Substitutions in a minibinder against yeast Cdc73

The target was cell division control protein 73 (Cdc73) from Saccharomyces cerevisiae.

Target sequence: GIDPFTSSGGPRKDPIILIPSAASSILTVANIKQFLLESKYVNPRNLPSVPNGLVNIEKNFERISRPIRFIIVDNTRMFTKPEYWDRVVAIFTTGHTWQFNNYQWNSPQELFQRCKGYYFHFAGDSVPQHVQQWNVEKVELDKNKRFKDVEVVRYFWHSLEKELISRGYR

Starting binder sequence: GLTPAEVAELKAQIAALEVIVAVLIELMYDTEDIIYAAEDALAADPGNKKAQKQLKKSQKELKKLMKKFNKTEGKIIKILKKLMQ

Structure prediction before any mutation:
Amino acid sequence: GIDPFTSSGGPRKDPIILIPSAASSILTVANIKQFLLESKYVNPRNLPSVPNGLVNIEKNFERISRPIRFIIVDNTRMFTKPEYWDRVVAIFTTGHTWQFNNYQWNSPQELFQRCKGYYFHFAGDSVPQHVQQWNVEKVELDKNKRFKDVEVVRYFWHSLEKELISRGYR
Amino acid sequence: GLTPAEVAELKAQIAALEVIVAVLIELMYDTEDIIYAAEDALAADPGNKKAQKQLKKSQKELKKLMKKFNKTEGKIIKILKKLMQ
């Protein structure tokens, strides 16, 4: 089989991060691993495409005893079981509702009460008014100053650690 | 199970469908931006008839694009299920 969501037998199944599949998104499967693990943003147009829209990363957290392996996907094609939605610990959004069309909860109001949402944007770009109303964390990146990426990524991991602990990851 | 040639053909079919999906995603992205711009214009001036017409037209277009997207995704999902066997 080719079921990418099979867990390797830890006490909790590997958590899932859903991100957008738009070429114009600032974070895609092409750049997300380098951004989250090396704290270095690279324009995804400068990177090769990632087949199947899936990457894996591993992260150690100060307050969680074992490394956490994340499955990061830009689509829900393989969400064949309802319990996969329980494993979604973060959703990144571009502020467009078509992204949620095939999600288990397909309105932003319902979705972001159940799943932790993040809206990444560059400094100087306004946050659209409808996004300001959504229950999502608005996370600002500097367009040019790459040395600032480390604080953005540190903020993200701290926020996600809290979410993981609240979901029972130890 | 599937032969290596059959696996390669199914993967090629997915790649072609993913090109179509990528185009549809960008069209939906652009169409929804037009919707939000029209909604902002109507918030500022509810009697703006040009914005009212644009909003209705773009909402209809977005629904049409979403139907095409869902159909294309469905084709990809069928192929993936074959590869999982």

All structures and effects on binding were computed predictions rather than measurements.

The first candidate changed the binder's tyrosine 29 to phenylalanine. This first-helix tyrosine had packed against the target's Ala22, Thr94, His96 and Trp98. Following the substitution, predicted binding was much weaker than for the starting design, which remained the template, the best design so far. The variant could not be placed reliably. Only a hydroxyl had been removed, suggesting that polarity mattered here.

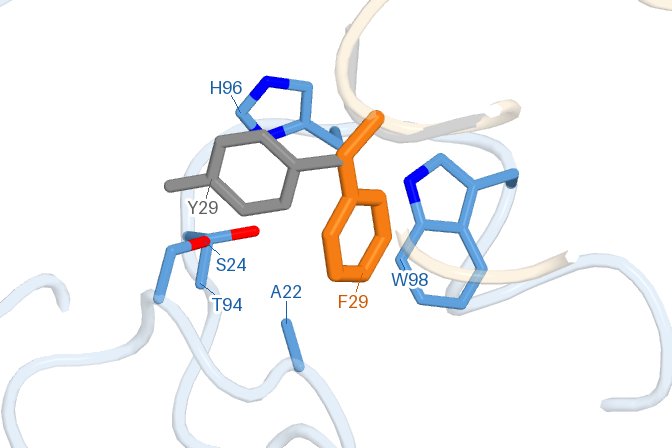
Tyrosine 29 to phenylalanine, overlaid on the earlier pose near target Ala22, His96 and Trp98, with the old side chain gray, the new orange and target residues blue. Only one of the repeated predictions is pictured each time, with dashes for its possible hydrogen bonds; only those that persist from model to model count as bonds in the text.

The next candidate changed glutamate 32 to glutamine. The glutamate had hydrogen-bonded to target Thr97 and the backbone of Thr97 and Trp98, while resting against His96. Given this substitution, the variant was expected to fall short of the template. Its placement was uncertain, but a neutral amide probably accepted backbone hydrogen bonds less well than a carboxylate.

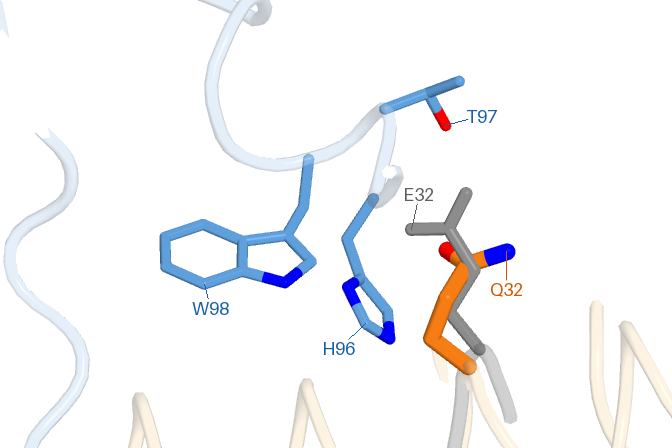
Glutamate 32 to glutamine, overlaid on the earlier pose beside target His96, Thr97 and Trp98.

Tyrosine 36 to isoleucine was then combined with serine 58 to alanine. The tyrosine had leaned on target His130; the serine, in the second helix, had no persistent target contact. The predicted verdict was an improved binder, which became the template. Ile36 still met His130, and Ala58 made no lasting contact. A compact hydrophobic side chain may have fitted better, or alanine may have stabilized the helix; the effects were not separated.

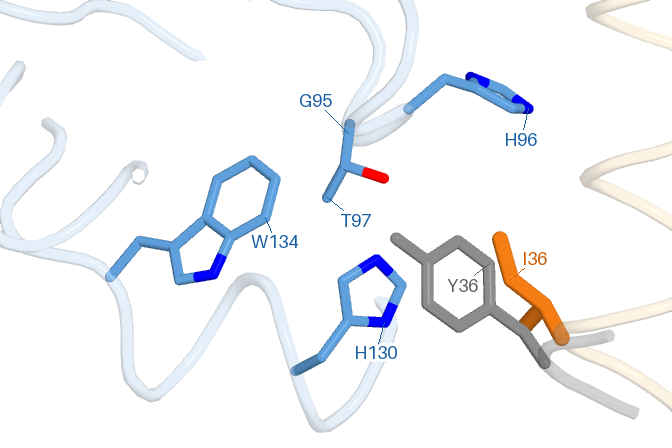
Tyrosine 36 to isoleucine near target His96, His130 and Trp134.

Phenylalanine 69 to valine altered a second-helix residue that lay against target Trp98. The computed binding call was a large loss, and the template stayed. No dependable complex emerged. Valine was probably too small to replace the ring's packing against the tryptophan.

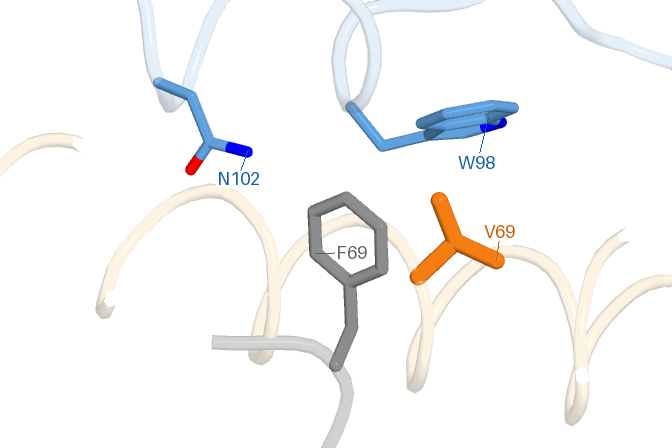
Phenylalanine 69 to valine beside target Trp98 and Asn102.

Tyrosine 29 to phenylalanine was tried on the updated template, where the tyrosine still touched target Ala22, Thr94, His96 and Trp98. With this substitution, the binder was predicted to bind far more weakly. Placement was again unreliable, consistent with a need for a polar group, although the tyrosine's contacts included no hydrogen bond to the target.

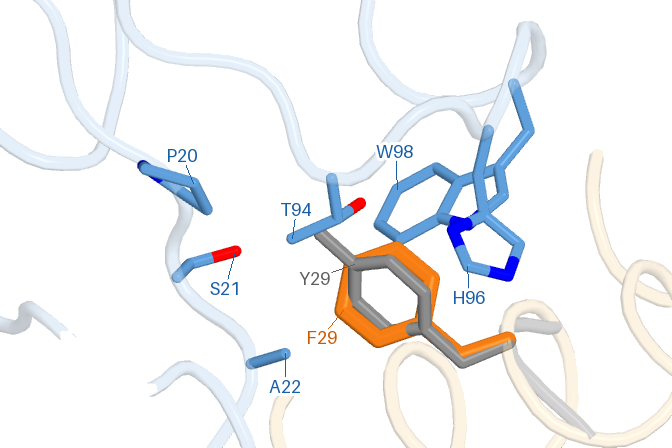
Tyrosine 29 to phenylalanine, overlaid on the earlier pose among target Ala22, Thr94, His96 and Trp98.

Another candidate paired glutamate 32 to valine with aspartate 33 to glutamate. Glu32 had hydrogen-bonded to target Thr97 and Trp98, and Asp33 to His96. The variant was expected to fall far below the template. It had no trustworthy pose. Valine's side chain cannot form hydrogen bonds, and the longer acid may have overreached His96, so either could have been responsible.

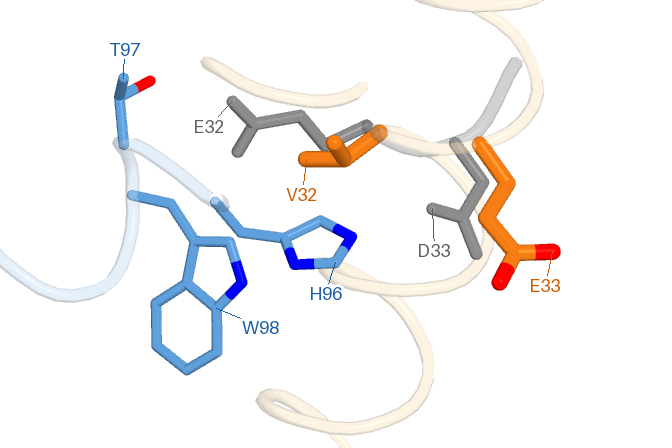
Glutamate 32 to valine and aspartate 33 to glutamate, overlaid on the earlier pose near target His96, Thr97 and Trp98.

Glutamate 32 to histidine replaced the same partner of the target's Thr97 and Trp98 backbone, this time alone. The modelled verdict was a severely impaired binder. No reliable arrangement was found. Although polar, the bulky ring presumably could not reproduce the carboxylate's charge and geometry.

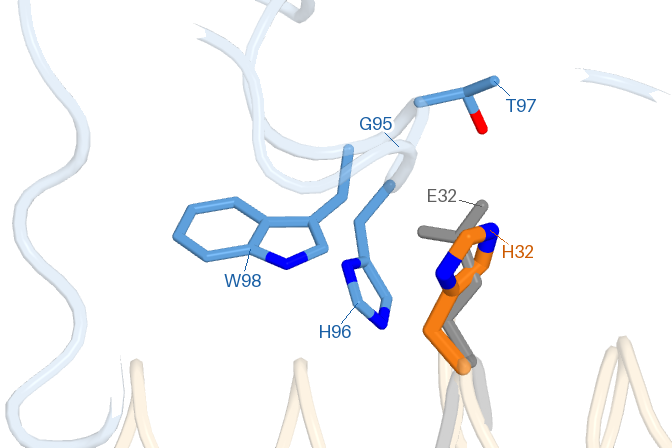
Glutamate 32 to histidine, overlaid on the earlier pose beside target His96, Thr97 and Trp98.

Aspartate 33 to histidine exchanged the neighbouring acid, which had hydrogen-bonded to target His96. The predicted call on binding was a large loss. The variant's position was uncertain, but the result suggested that His96 was better served by a short acid than by another histidine.

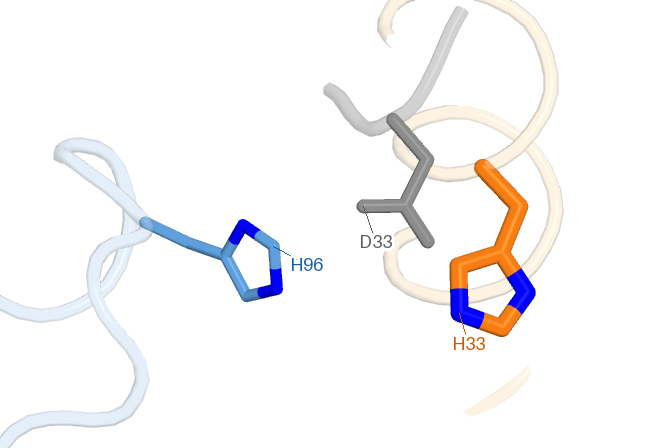
Aspartate 33 to histidine beside target His96.

Aspartate 33 to tyrosine came together with asparagine 70 to serine. The aspartate had hydrogen-bonded to target His96, and the asparagine to Asn101 and Asn102. Following these substitutions, computed binding was much weaker. Tyr33 found no stable partner and Ser70 only grazed Asn102, while Glu32 rearranged its hydrogen bonds and Ile36 left His130. Losing polar contacts on both helices probably hurt, though neither substitution was tested alone.

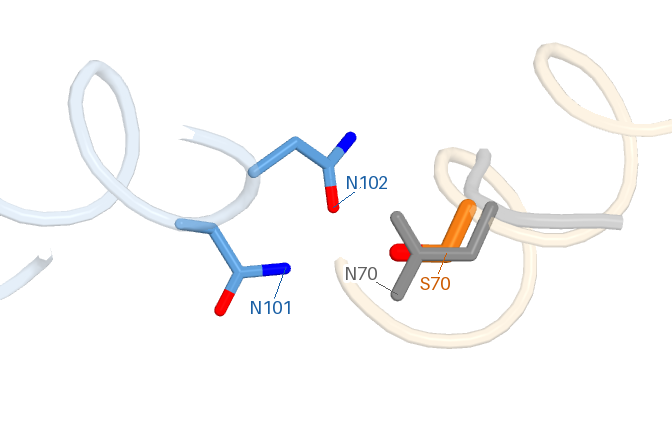
Asparagine 70 to serine near target Asn101 and Asn102.

Glutamate 18 to aspartate shortened a first-helix residue that formed a salt bridge with target Arg77. This variant was expected to surpass the template by a wide margin, and it became the new one. Asp18 kept the bridge, and binder Met84 gained packing on target Ile2. The shorter, less flexible acid may have seated the binder better, although the contacts explained little of so large a gain.

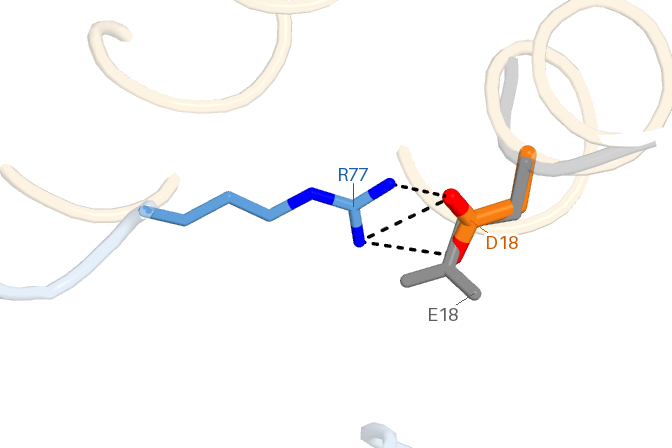
Glutamate 18 to aspartate beside target Arg77.

Isoleucine 77 to glutamate altered a second-helix residue that packed on the target's Arg77. The predicted verdict was a roughly equivalent binder, leaving the template in place. The glutamate also packed on the arginine but formed no salt bridge, and binder Asn70 lost its hydrogen bond to Asn102. The added charge apparently brought no net benefit.

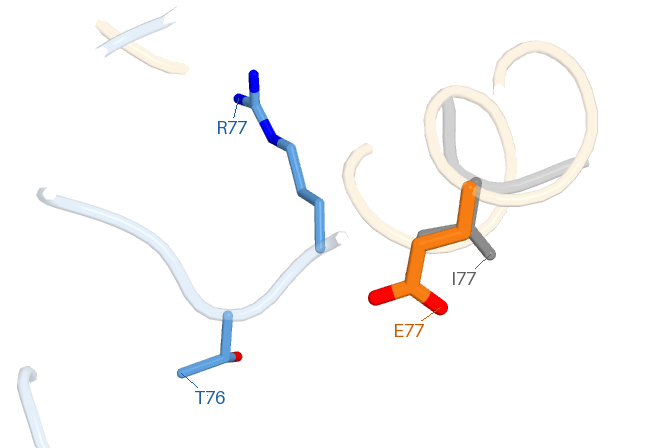
Isoleucine 77 to glutamate near target Thr76 and Arg77.

The following candidate combined aspartate 18 to glutamate with isoleucine 76 to histidine. Both original residues had engaged target Arg77, by a salt bridge and by packing, respectively. The computed binding call was essentially no change, and the template was kept. Glu18 made no lasting contact, whereas His76 packed on and hydrogen-bonded to Arg77. Binder Met84 lost target Ile2 and Asp3, and Asn70 lost Asn102. Since aspartate had earlier outperformed glutamate, the histidine may have offset the reversal.

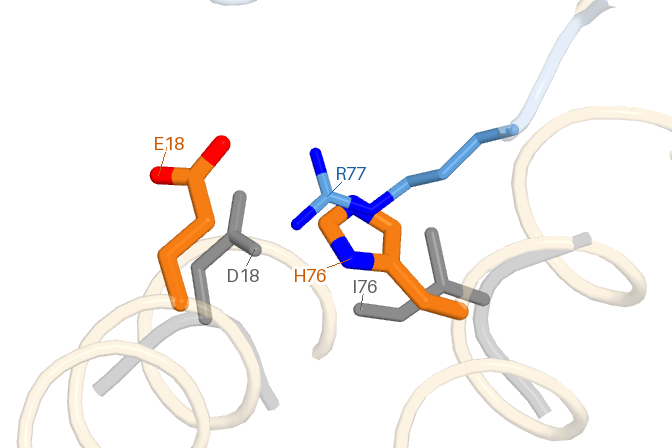
Isoleucine 76 to histidine and aspartate 18 to glutamate around target Arg77.

Aspartate 33 to lysine was paired with leucine 83 to valine. The aspartate had hydrogen-bonded to target His96, while the leucine only brushed Ile2. After these substitutions, predicted binding was far weaker. Neither new residue held a target contact, and binder Glu32 lost its hydrogen bonds to Thr97, though it gained one to Trp98. Charge reversal at position 33 seemed the likelier cause, but was not isolated.

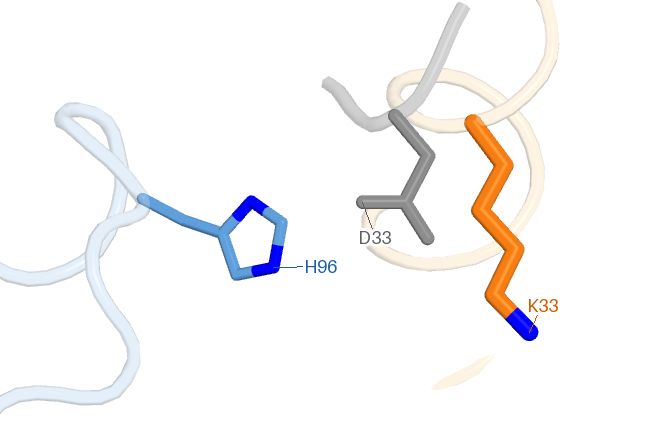
Aspartate 33 to lysine near target His96.

Tyrosine 29 to asparagine replaced the ring lying against target Ala22, Thr94, His96 and Trp98. The variant was expected to outperform the template, and it was carried forward. Asn29 hydrogen-bonded to His96 and Trp98. Binder Glu26 gained a hydrogen bond to the Ser24 backbone and Phe69 packed on Trp98, while a few contacts lapsed, including that of Asn70 with Asn101. Together with the phenylalanine results, this suggested that the site valued polarity over aromatic bulk.

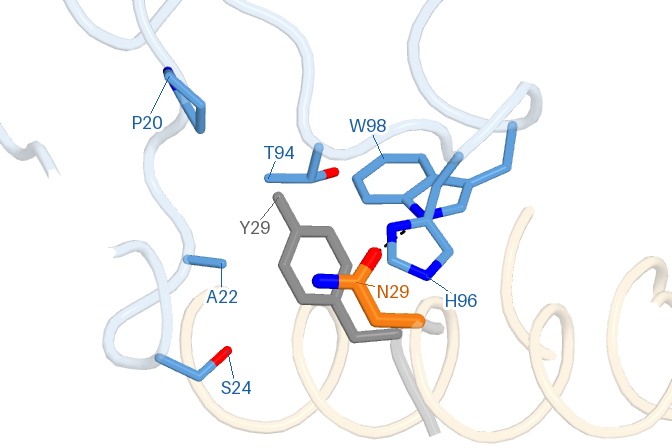
Tyrosine 29 to asparagine among target Ala22, Thr94, His96 and Trp98.

Methionine 28 to glutamate changed another first-helix residue that rested on target Trp98. The modelled verdict was a greatly impaired binder. The binder shifted, Glu28 formed a salt bridge with target Arg69, and binder Met66 lost its packing on Trp98. The charge was probably ill suited to the tryptophan's nonpolar face, and the new bridge did not compensate.

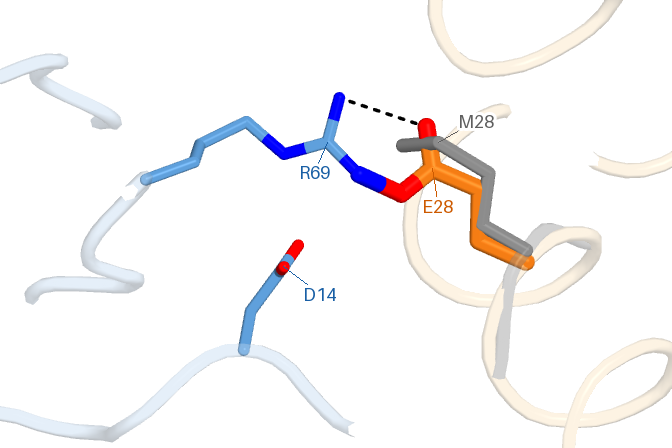
Methionine 28 to glutamate, with the old binder overlaid on the new pose, near target Asp14 and Arg69.

Methionine 66 to glutamine altered a second-helix residue packed against target Trp98 and Asn101. The predicted call was little change in binding, so the template stood. Gln66 gave up Trp98 but touched and hydrogen-bonded to Asn101, plausibly an even trade.

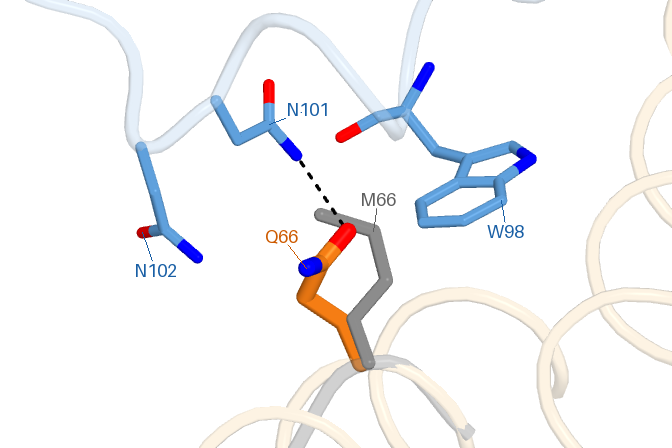
Methionine 66 to glutamine near target Trp98, Asn101 and Asn102.

Methionine 84 to glutamine replaced a residue that packed on target Met78 and made a backbone hydrogen bond with Gly1. Following the substitution, the binder was predicted to bind about as strongly as the template, which was retained. Gln84 lay against Ile2 and Met78 without the backbone bond. A side chain of similar length evidently sufficed at this end of the helix.

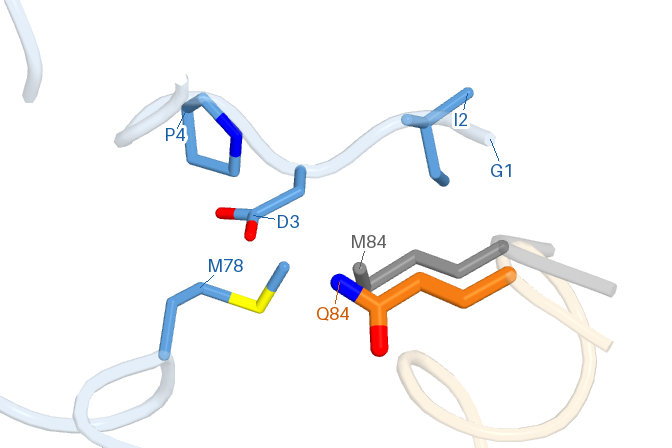
Methionine 84 to glutamine near target Gly1, Ile2 and Met78.

Isoleucine 77 to valine trimmed the binder's side chain lying on target Arg77. The variant was expected roughly to equal the template in binding and was not adopted. Valine maintained the packing, suggesting that the extra carbon contributed little.

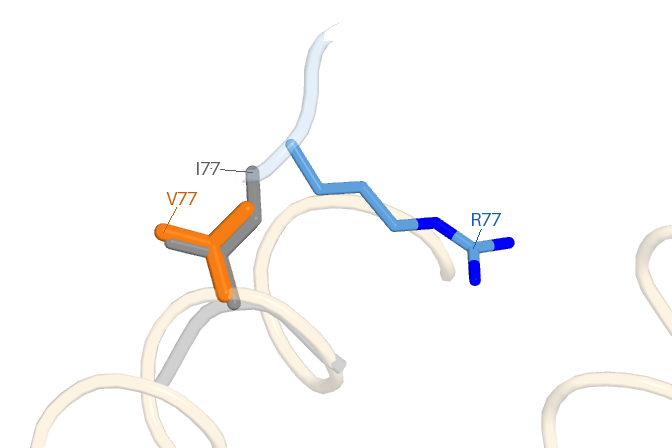
Isoleucine 77 to valine beside target Arg77.

The best design overall carried glutamate 18 to aspartate, tyrosine 29 to asparagine, tyrosine 36 to isoleucine and serine 58 to alanine. It was predicted to bind far better than the starting design, with a confidently modelled interface.

Final binder sequence: GLTPAEVAELKAQIAALDVIVAVLIELMNDTEDIIIAAEDALAADPGNKKAQKQLKKAQKELKKLMKKFNKTEGKIIKILKKLMQ

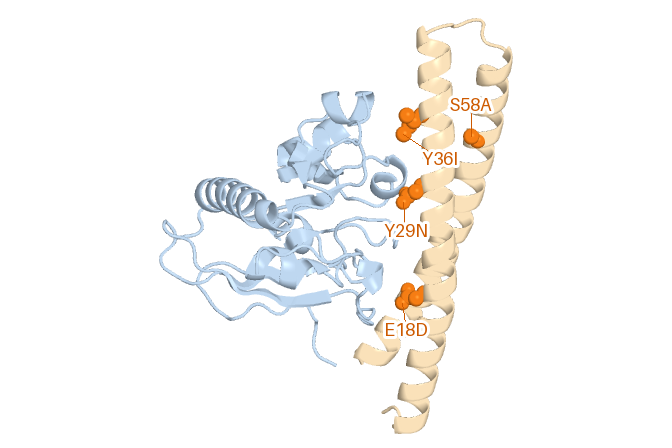
The final complex, with the target pale blue, the binder pale orange and side chains differing from the start as orange spheres.

The predictions favored a binder that met the target's His96, Thr97 and Trp98 with precise polar contacts: asparagine at position 29, glutamate at 32 and aspartate at 33. Phenylalanine at 29 was disfavored, as was every candidate that replaced either acid. They also favored hydrophobic cover for Trp98, supplied by the binder's Ile25, Met28, Met66 and Phe69. A charge at 28 or a small side chain at 69 was best avoided, whereas 66 tolerated glutamine.

At target Arg77, the predictions favored the short acid Asp18, accompanied by a salt bridge from binder Glu73 and packing from Ile76, Ile77 and Leu80. Positions 77 and 84 accepted polar replacements without a predicted gain. Isoleucine at 36, against target His130, was favored alongside alanine at 58, though their separate contributions remained unknown.